Researcher: The target, a phage protein, offers a helical face rich in alanine and leucine, right beside strands and loops that carry charges of both signs. A binder has to cover the greasy part without leaving buried polar groups unpaired. Ours is a 92-residue minibinder.

The target sequence is: MSAFAAALSALFADPNIGRDAVYIANGGVSVPVRVVARRADAITDFGDARLWSETTRIDLRVTEVPNPRPGDRIEIGGDAFLIQGEPVRDRERLVWTLDLRPA

The starting binder is: SEIEELLEEDEEEQKKLAKKLAGKHKKVIAFAKKSLKAKRVLRKAFLKQYRKNKKNAPPDYEKEADKLRKSLKKRQKEILIEQIAIKKKKLQ

Modeller: All structures and outcomes here are computed predictions, and none is confirmed by experiment. Each mutant is compared with the template, the best design up to that point.

Researcher: Binder Ala45, in helix 2, grazes the target's Ala6, Ala7 and Ala10. Is the Ala45Arg mutant predicted to bind more tightly than the template?

Modeller: No, predicted binding is far weaker, and no reliable bound arrangement emerges. A patch of alanines probably offers neither room for a long side chain nor a partner for its charge. Ala45 stays.

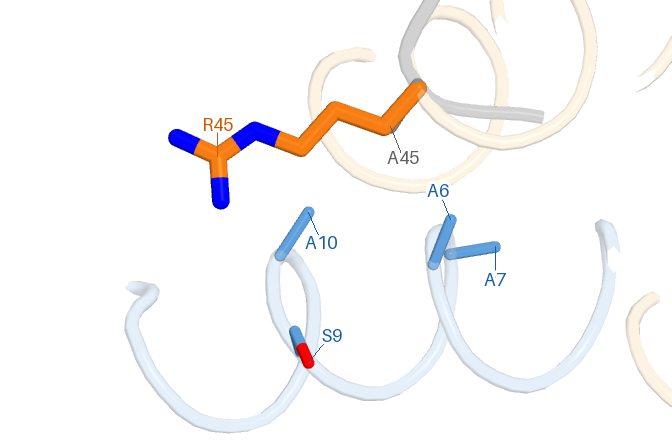
Ala45Arg overlaid on the template's pose near target Ala6, Ala7 and Ala10, with the old side chain gray, the new one orange and target residues blue. The close-ups each come from a single predicted structure, whose polar contacts are dashed; the text goes by what most predictions agree on, which may be fewer bonds.

Researcher: Binder Gln49, also in helix 2, lies against target Met1, Ala3 and Ala6 and hydrogen-bonds to the Met1 backbone. Would skipping Gln49Gly mean missing a better binder?

Modeller: No, expected binding declines sharply, and the mutant cannot be placed with confidence. Glycine removes the side chain behind those contacts and may also loosen the helix.

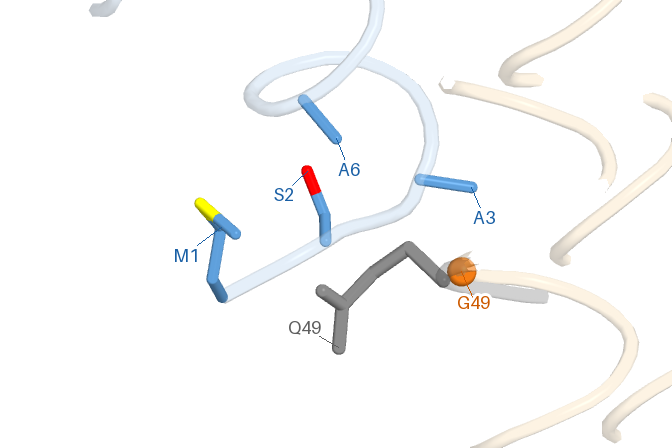
Gln49Gly overlaid on the template's pose, with target Met1, Ala3 and Ala6.

Researcher: In the binder's helix 3, Ser71 touches target Phe4 and hydrogen-bonds to Glu92. What is the expected outcome of Ser71His?

Modeller: Binding is likely to be severely impaired. The complex becomes uncertain, perhaps because a ring cannot fit where the small hydroxyl reaches the glutamate.

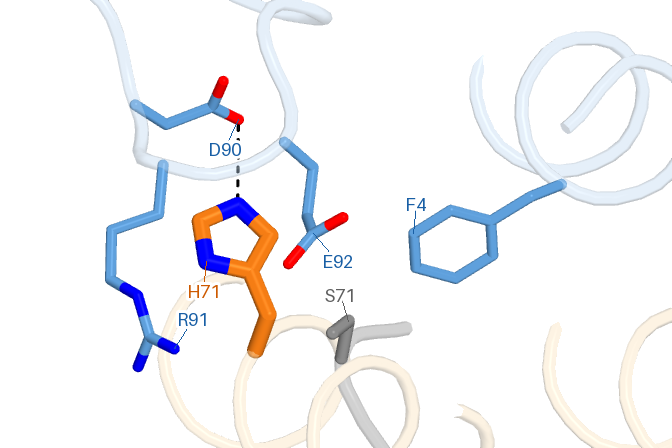
Ser71His beside target Phe4 and Glu92.

Researcher: Binder Ala38, in helix 2, makes slight contact with target Asp14. What happens if we go with Ala38Arg?

Modeller: Modelled binding gets much weaker, with no dependable pose. A nearby aspartate does not guarantee a salt bridge, and arginine may simply be too large here.

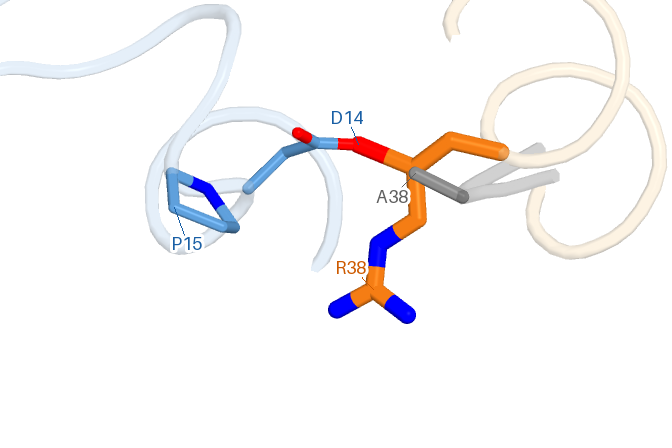
Ala38Arg beside target Asp14 and Pro15.

Researcher: Binder Phe46, in helix 2, rests on target Ala3, Phe4 and Ala7. If Phe46Tyr were made, would binding suffer?

Modeller: Yes, it is predicted to suffer badly. There is no trustworthy pose to inspect, but the added hydroxyl may be pushed into a nonpolar patch with nothing to bond to.

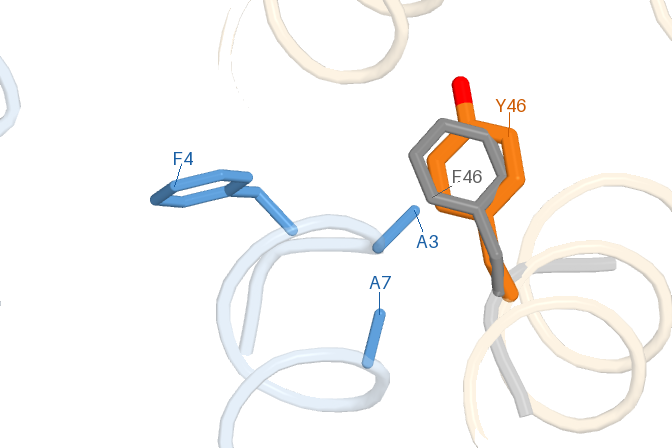
Phe46Tyr overlaid on the template's pose, with target Ala3, Phe4 and Ala7.

Researcher: Binder Arg75, in helix 3, forms salt bridges with target Asp59 and Asp90 and touches Val95, while sitting near the like charge of target Arg38. Is the binder worse after Arg75His?

Modeller: Yes, far worse in the prediction, and its placement is unresolved. Shorter and mostly neutral, histidine probably gives up the salt bridges without supplying enough in exchange.

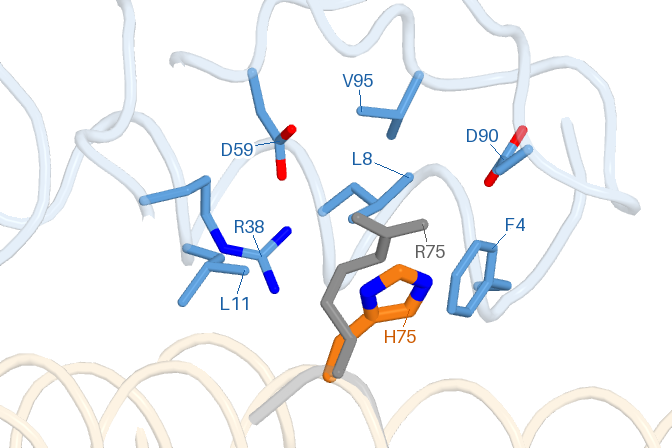
Arg75His overlaid on the template's pose, with target Arg38, Asp59, Asp90 and Val95.

Researcher: Back at binder Phe46, over target Ala3, Phe4 and Ala7, does Phe46Trp give tighter binding?

Modeller: No, computed binding is much weaker, and no convincing complex forms. Both larger aromatics fare poorly, which suggests that phenylalanine already fills the available space.

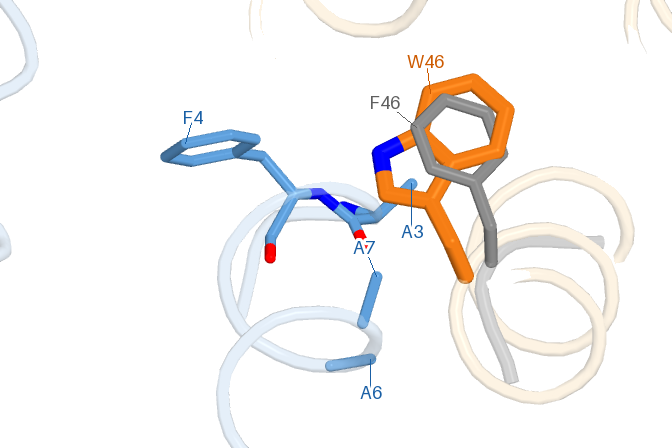
Phe46Trp overlaid on the template's pose, with target Ala3, Phe4 and Ala7.

Researcher: Binder Gln83, in helix 3, only brushes target Asn16, Ile17 and Ala37. Would we overlook a better binder by leaving out Gln83Ala?

Modeller: No, predicted binding falls steeply and the pose becomes uncertain. Such light contacts do not readily explain so large a loss.

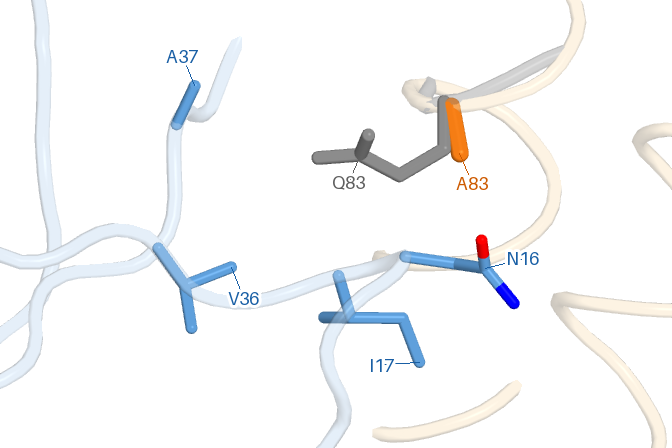
Gln83Ala overlaid on the template's pose, with target Asn16, Ile17 and Ala37.

Researcher: What should we expect from Gln83Leu, replacing that same glutamine beside target Asn16, Ile17 and Ala37?

Modeller: Binding is likely to be greatly impaired, again without a settled pose. Leucine is about as bulky as glutamine, so the missing property may be the amide's ability to hydrogen-bond.

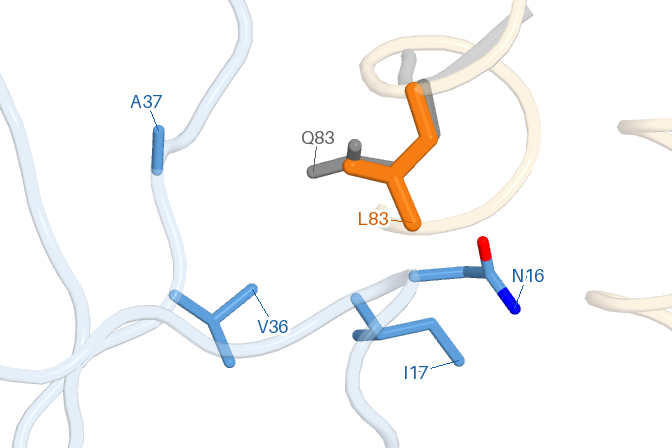
Gln83Leu beside target Asn16, Ile17 and Ala37.

Researcher: And what happens with Gln83Phe, which puts a ring where the glutamine skims those residues?

Modeller: Predicted binding gets far weaker, and this mutant has no clear placement either. Small, medium and large nonpolar replacements all lose, pointing to a polar role for Gln83. The starting design is still the template.

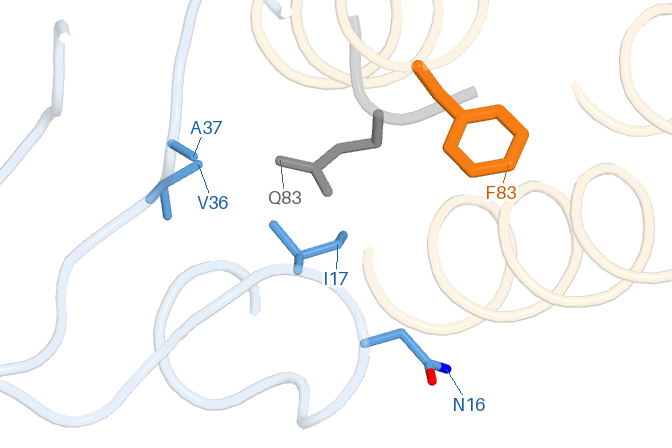
Gln83Phe overlaid on the template's pose, with target Asn16, Ile17 and Ala37.

Researcher: Binder Arg75 pairs with target Asp59 and Asp90, close to target Arg38 and Val95. Would binding suffer with Arg75Tyr?

Modeller: No, it is predicted to improve greatly. Tyr75 packs against target Leu8, Leu11, Asp59 and Val95, and hydrogen-bonds to Asp59. Elsewhere, target Asn16 gains contact with binder Phe31, plus hydrogen bonds to the Phe31 backbone and to binder Ser35.

Tyrosine probably suits this boundary because its ring covers nonpolar residues while its hydroxyl satisfies the aspartate. It also removes a positive charge near target Arg38, though the histidine result suggests that this alone is insufficient. This mutant becomes the template.

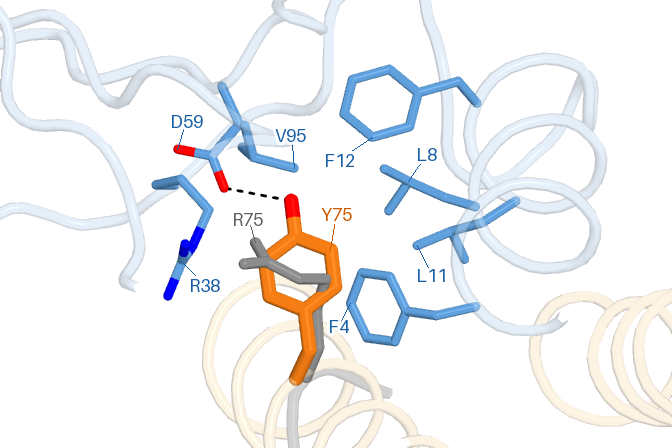
Arg75Tyr among target Leu8, Leu11, Arg38, Asp59 and Val95.

Researcher: One turn along helix 3, binder Ile79 now leans on target Val36 and Arg38. Does the Ile79Gln mutant bind more tightly?

Modeller: No, modelled binding is far weaker. Gln79 hydrogen-bonds to target Asp59, but the isoleucine's packing disappears, as do the links from binder Phe31 and Ser35 to target Asn16. The new bond apparently cannot repay the lost nonpolar contact.

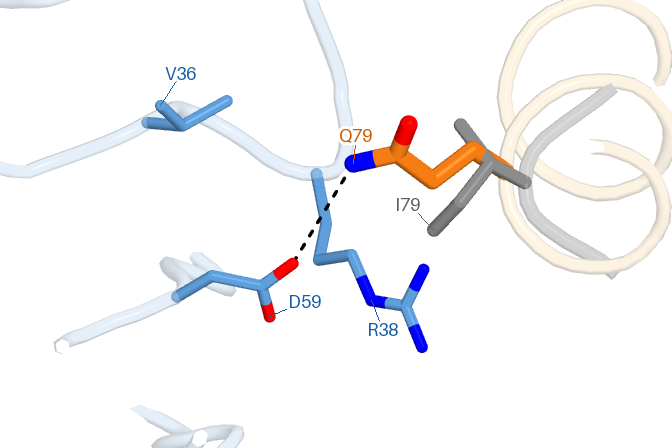
Ile79Gln with the template overlaid on the new pose, near target Val36, Arg38 and Asp59.

Researcher: Binder Tyr75 covers target Leu8, Leu11 and Val95 and bonds to Asp59. Is Tyr75Trp expected to give a better binder?

Modeller: No, predicted binding drops sharply, leaving no credible pose. Tryptophan is wider and lacks the hydroxyl. Taken with histidine, it suggests that tyrosine's particular shape and reach matter more than having a ring.

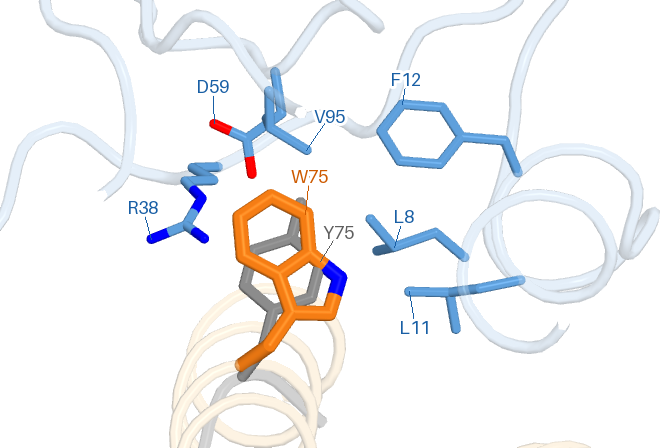
Tyr75Trp among target Leu8, Leu11, Asp59 and Val95.

Researcher: Binder Lys34, in helix 2, lies against target Asn16. Give me the expected outcome of Lys34Asp.

Modeller: Binding is likely impaired. Asp34 hardly reaches Asn16, which loses its hydrogen bonds to binder Phe31 and Ser35. Binder Gln83 also loses a bond that it makes to the target's Ile17 backbone in the template, although binder Glu82 gains packing against target Arg38. The longer lysine may support this edge better, and it stays.

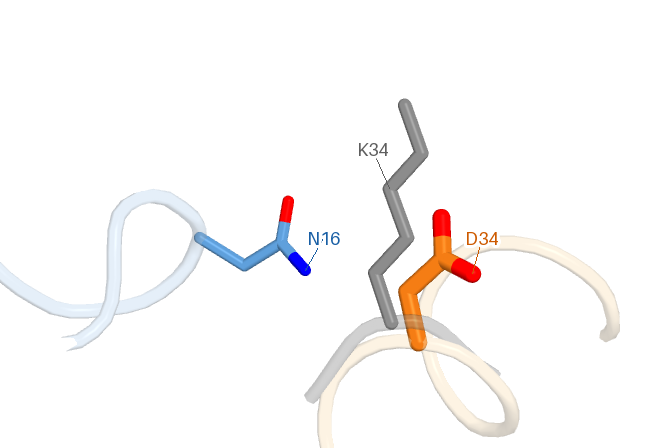
Lys34Asp beside target Asn16.

Researcher: Binder Ser71 contacts target Phe4 and Glu92, with a hydrogen bond to the latter. What does Ser71Val do to binding?

Modeller: It gets much weaker in the prediction. Valine keeps the Phe4 contact but loses Glu92, the binder shifts, and its Phe31, Lys34 and Ser35 lose interactions with target Asn16. With histidine also disfavored, this position seems to need something both small and polar.

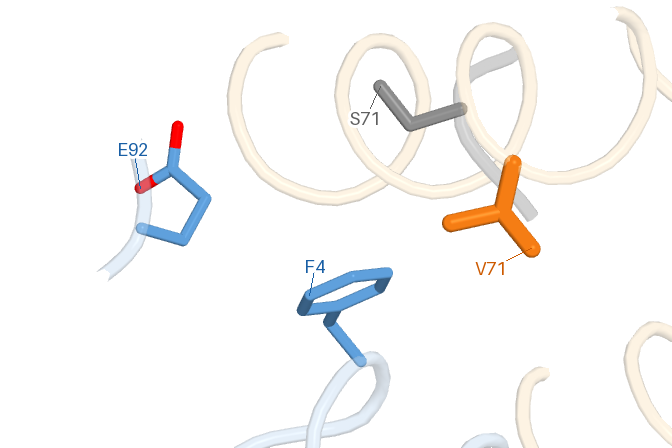
Ser71Val beside target Phe4 and Glu92.

Researcher: Binder Leu42, in helix 2, sits against target Ala10 and Leu11. If Leu42Ala were made, would binding suffer?

Modeller: No, predicted binding improves. Ala42 touches target Ala7 and Leu11, and binder Tyr75 now reaches target Phe12. Leucine's particular shape may hinder the way the helices settle together. The gain comes despite losing the contacts of binder Phe31 and Ser35 with target Asn16, so those appear dispensable. The template now carries both Arg75Tyr and Leu42Ala.

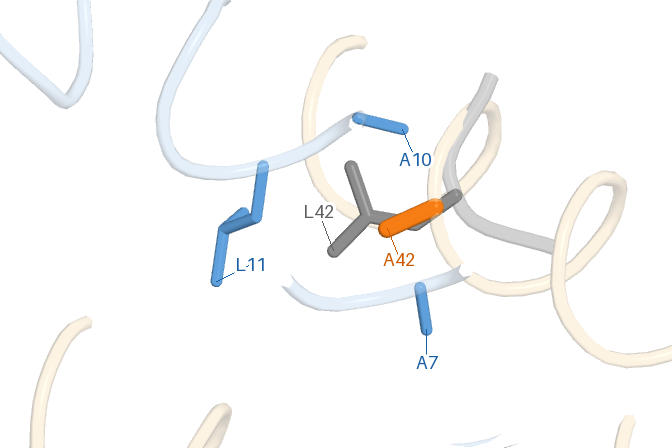
Leu42Ala beside target Ala7, Ala10 and Leu11.

Researcher: Binder Ile86, late in helix 3, touches target Arg39. Is the Ile86Phe mutant a worse binder than the template?

Modeller: Yes, it is computed to bind worse. The ring contacts target Arg39, Ala40 and Trp52, binder Glu82 gains salt bridges to target Arg39 and Arg57, and binder Tyr75 picks up target Phe4. However, binder Leu68, Tyr75 and Ile79 lose their packing against target Glu92, Phe12 and Val36, respectively. Gains at the rim may come at the expense of the central fit, so Ile86 stays.

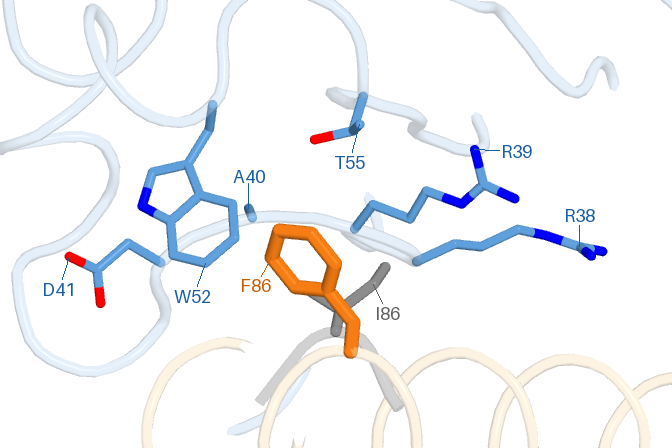
Ile86Phe with the template overlaid on the new pose, near target Arg39, Ala40 and Trp52.

Researcher: Binder Ala42 meets target Ala7 and Leu11. Does Ala42Ile tighten binding?

Modeller: No, predicted binding is essentially unchanged. Isoleucine adds target Ala10 and restores the contacts of binder Phe31 and Ser35 with target Asn16, for no clear benefit. Since it is as large as leucine, leucine's disadvantage is more plausibly one of shape than of size. The template keeps alanine.

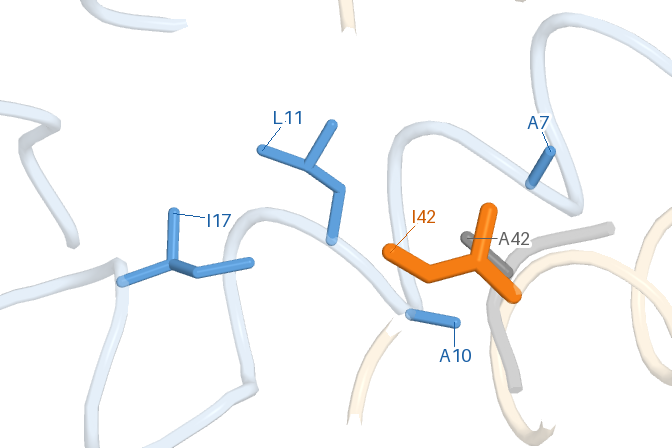
Ala42Ile beside target Ala7, Ala10 and Leu11.

Researcher: Binder Asn53, in helix 2, hydrogen-bonds to the backbone of target Met1. Would passing over Asn53Leu cost us a better binder?

Modeller: No, expected binding declines greatly, and the mutant has no well-defined place on the target. Leucine's side chain cannot make that bond, which may help hold the target's amino terminus.

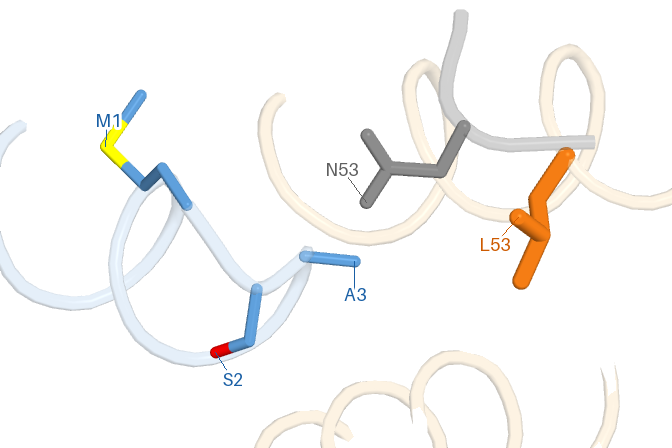
Asn53Leu overlaid on the template's pose, with target Met1, Ser2 and Ala3.

Researcher: Which design comes out best overall?

Modeller: The one carrying Arg75Tyr and Leu42Ala. It is predicted to bind far better than the start, and its interface is modelled with confidence.

Its sequence is: SEIEELLEEDEEEQKKLAKKLAGKHKKVIAFAKKSLKAKRVARKAFLKQYRKNKKNAPPDYEKEADKLRKSLKKYQKEILIEQIAIKKKKLQ

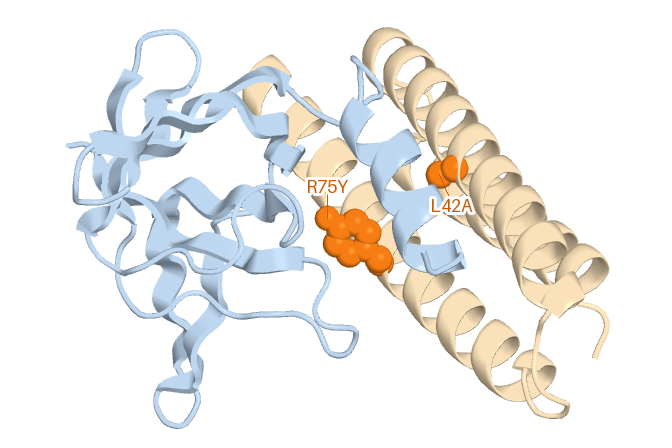
The final complex, with the target pale blue, the binder pale orange and the side chains changed by Leu42Ala and Arg75Tyr as orange spheres.

Researcher: So what does this target want from a binder?

Modeller: The predictions favor close-fitting nonpolar side chains over the target's helical face: phenylalanine at binder position 46, alanine at 45, and alanine or isoleucine at 42. Binder Leu68 and Leu72 also cover target Phe4, though no mutant tests them. Where that face meets target Asp59, tyrosine at binder position 75 gives the largest predicted gain, probably by combining packing with a hydrogen bond. Beside it, position 79 does better with isoleucine than with glutamine.

Around that center, the predictions favor well-placed polar groups on the binder: Ser71 for target Glu92, Gln49 and Asn53 at the target's amino terminus, and Gln83, which in the final design bonds to the backbones of target Ile17 and Ala37. Lysine is preferred to aspartate at binder position 34. Binder Glu78 and Glu82 pair with target Arg38, but their contribution is untested.

The predictions argue against arginine at binder positions 38 and 45, larger rings at 46, histidine or tryptophan at 75, phenylalanine at 86, and removing the polar side chains around the center. On this target, matching the local shape and polarity appears to matter more than adding contacts.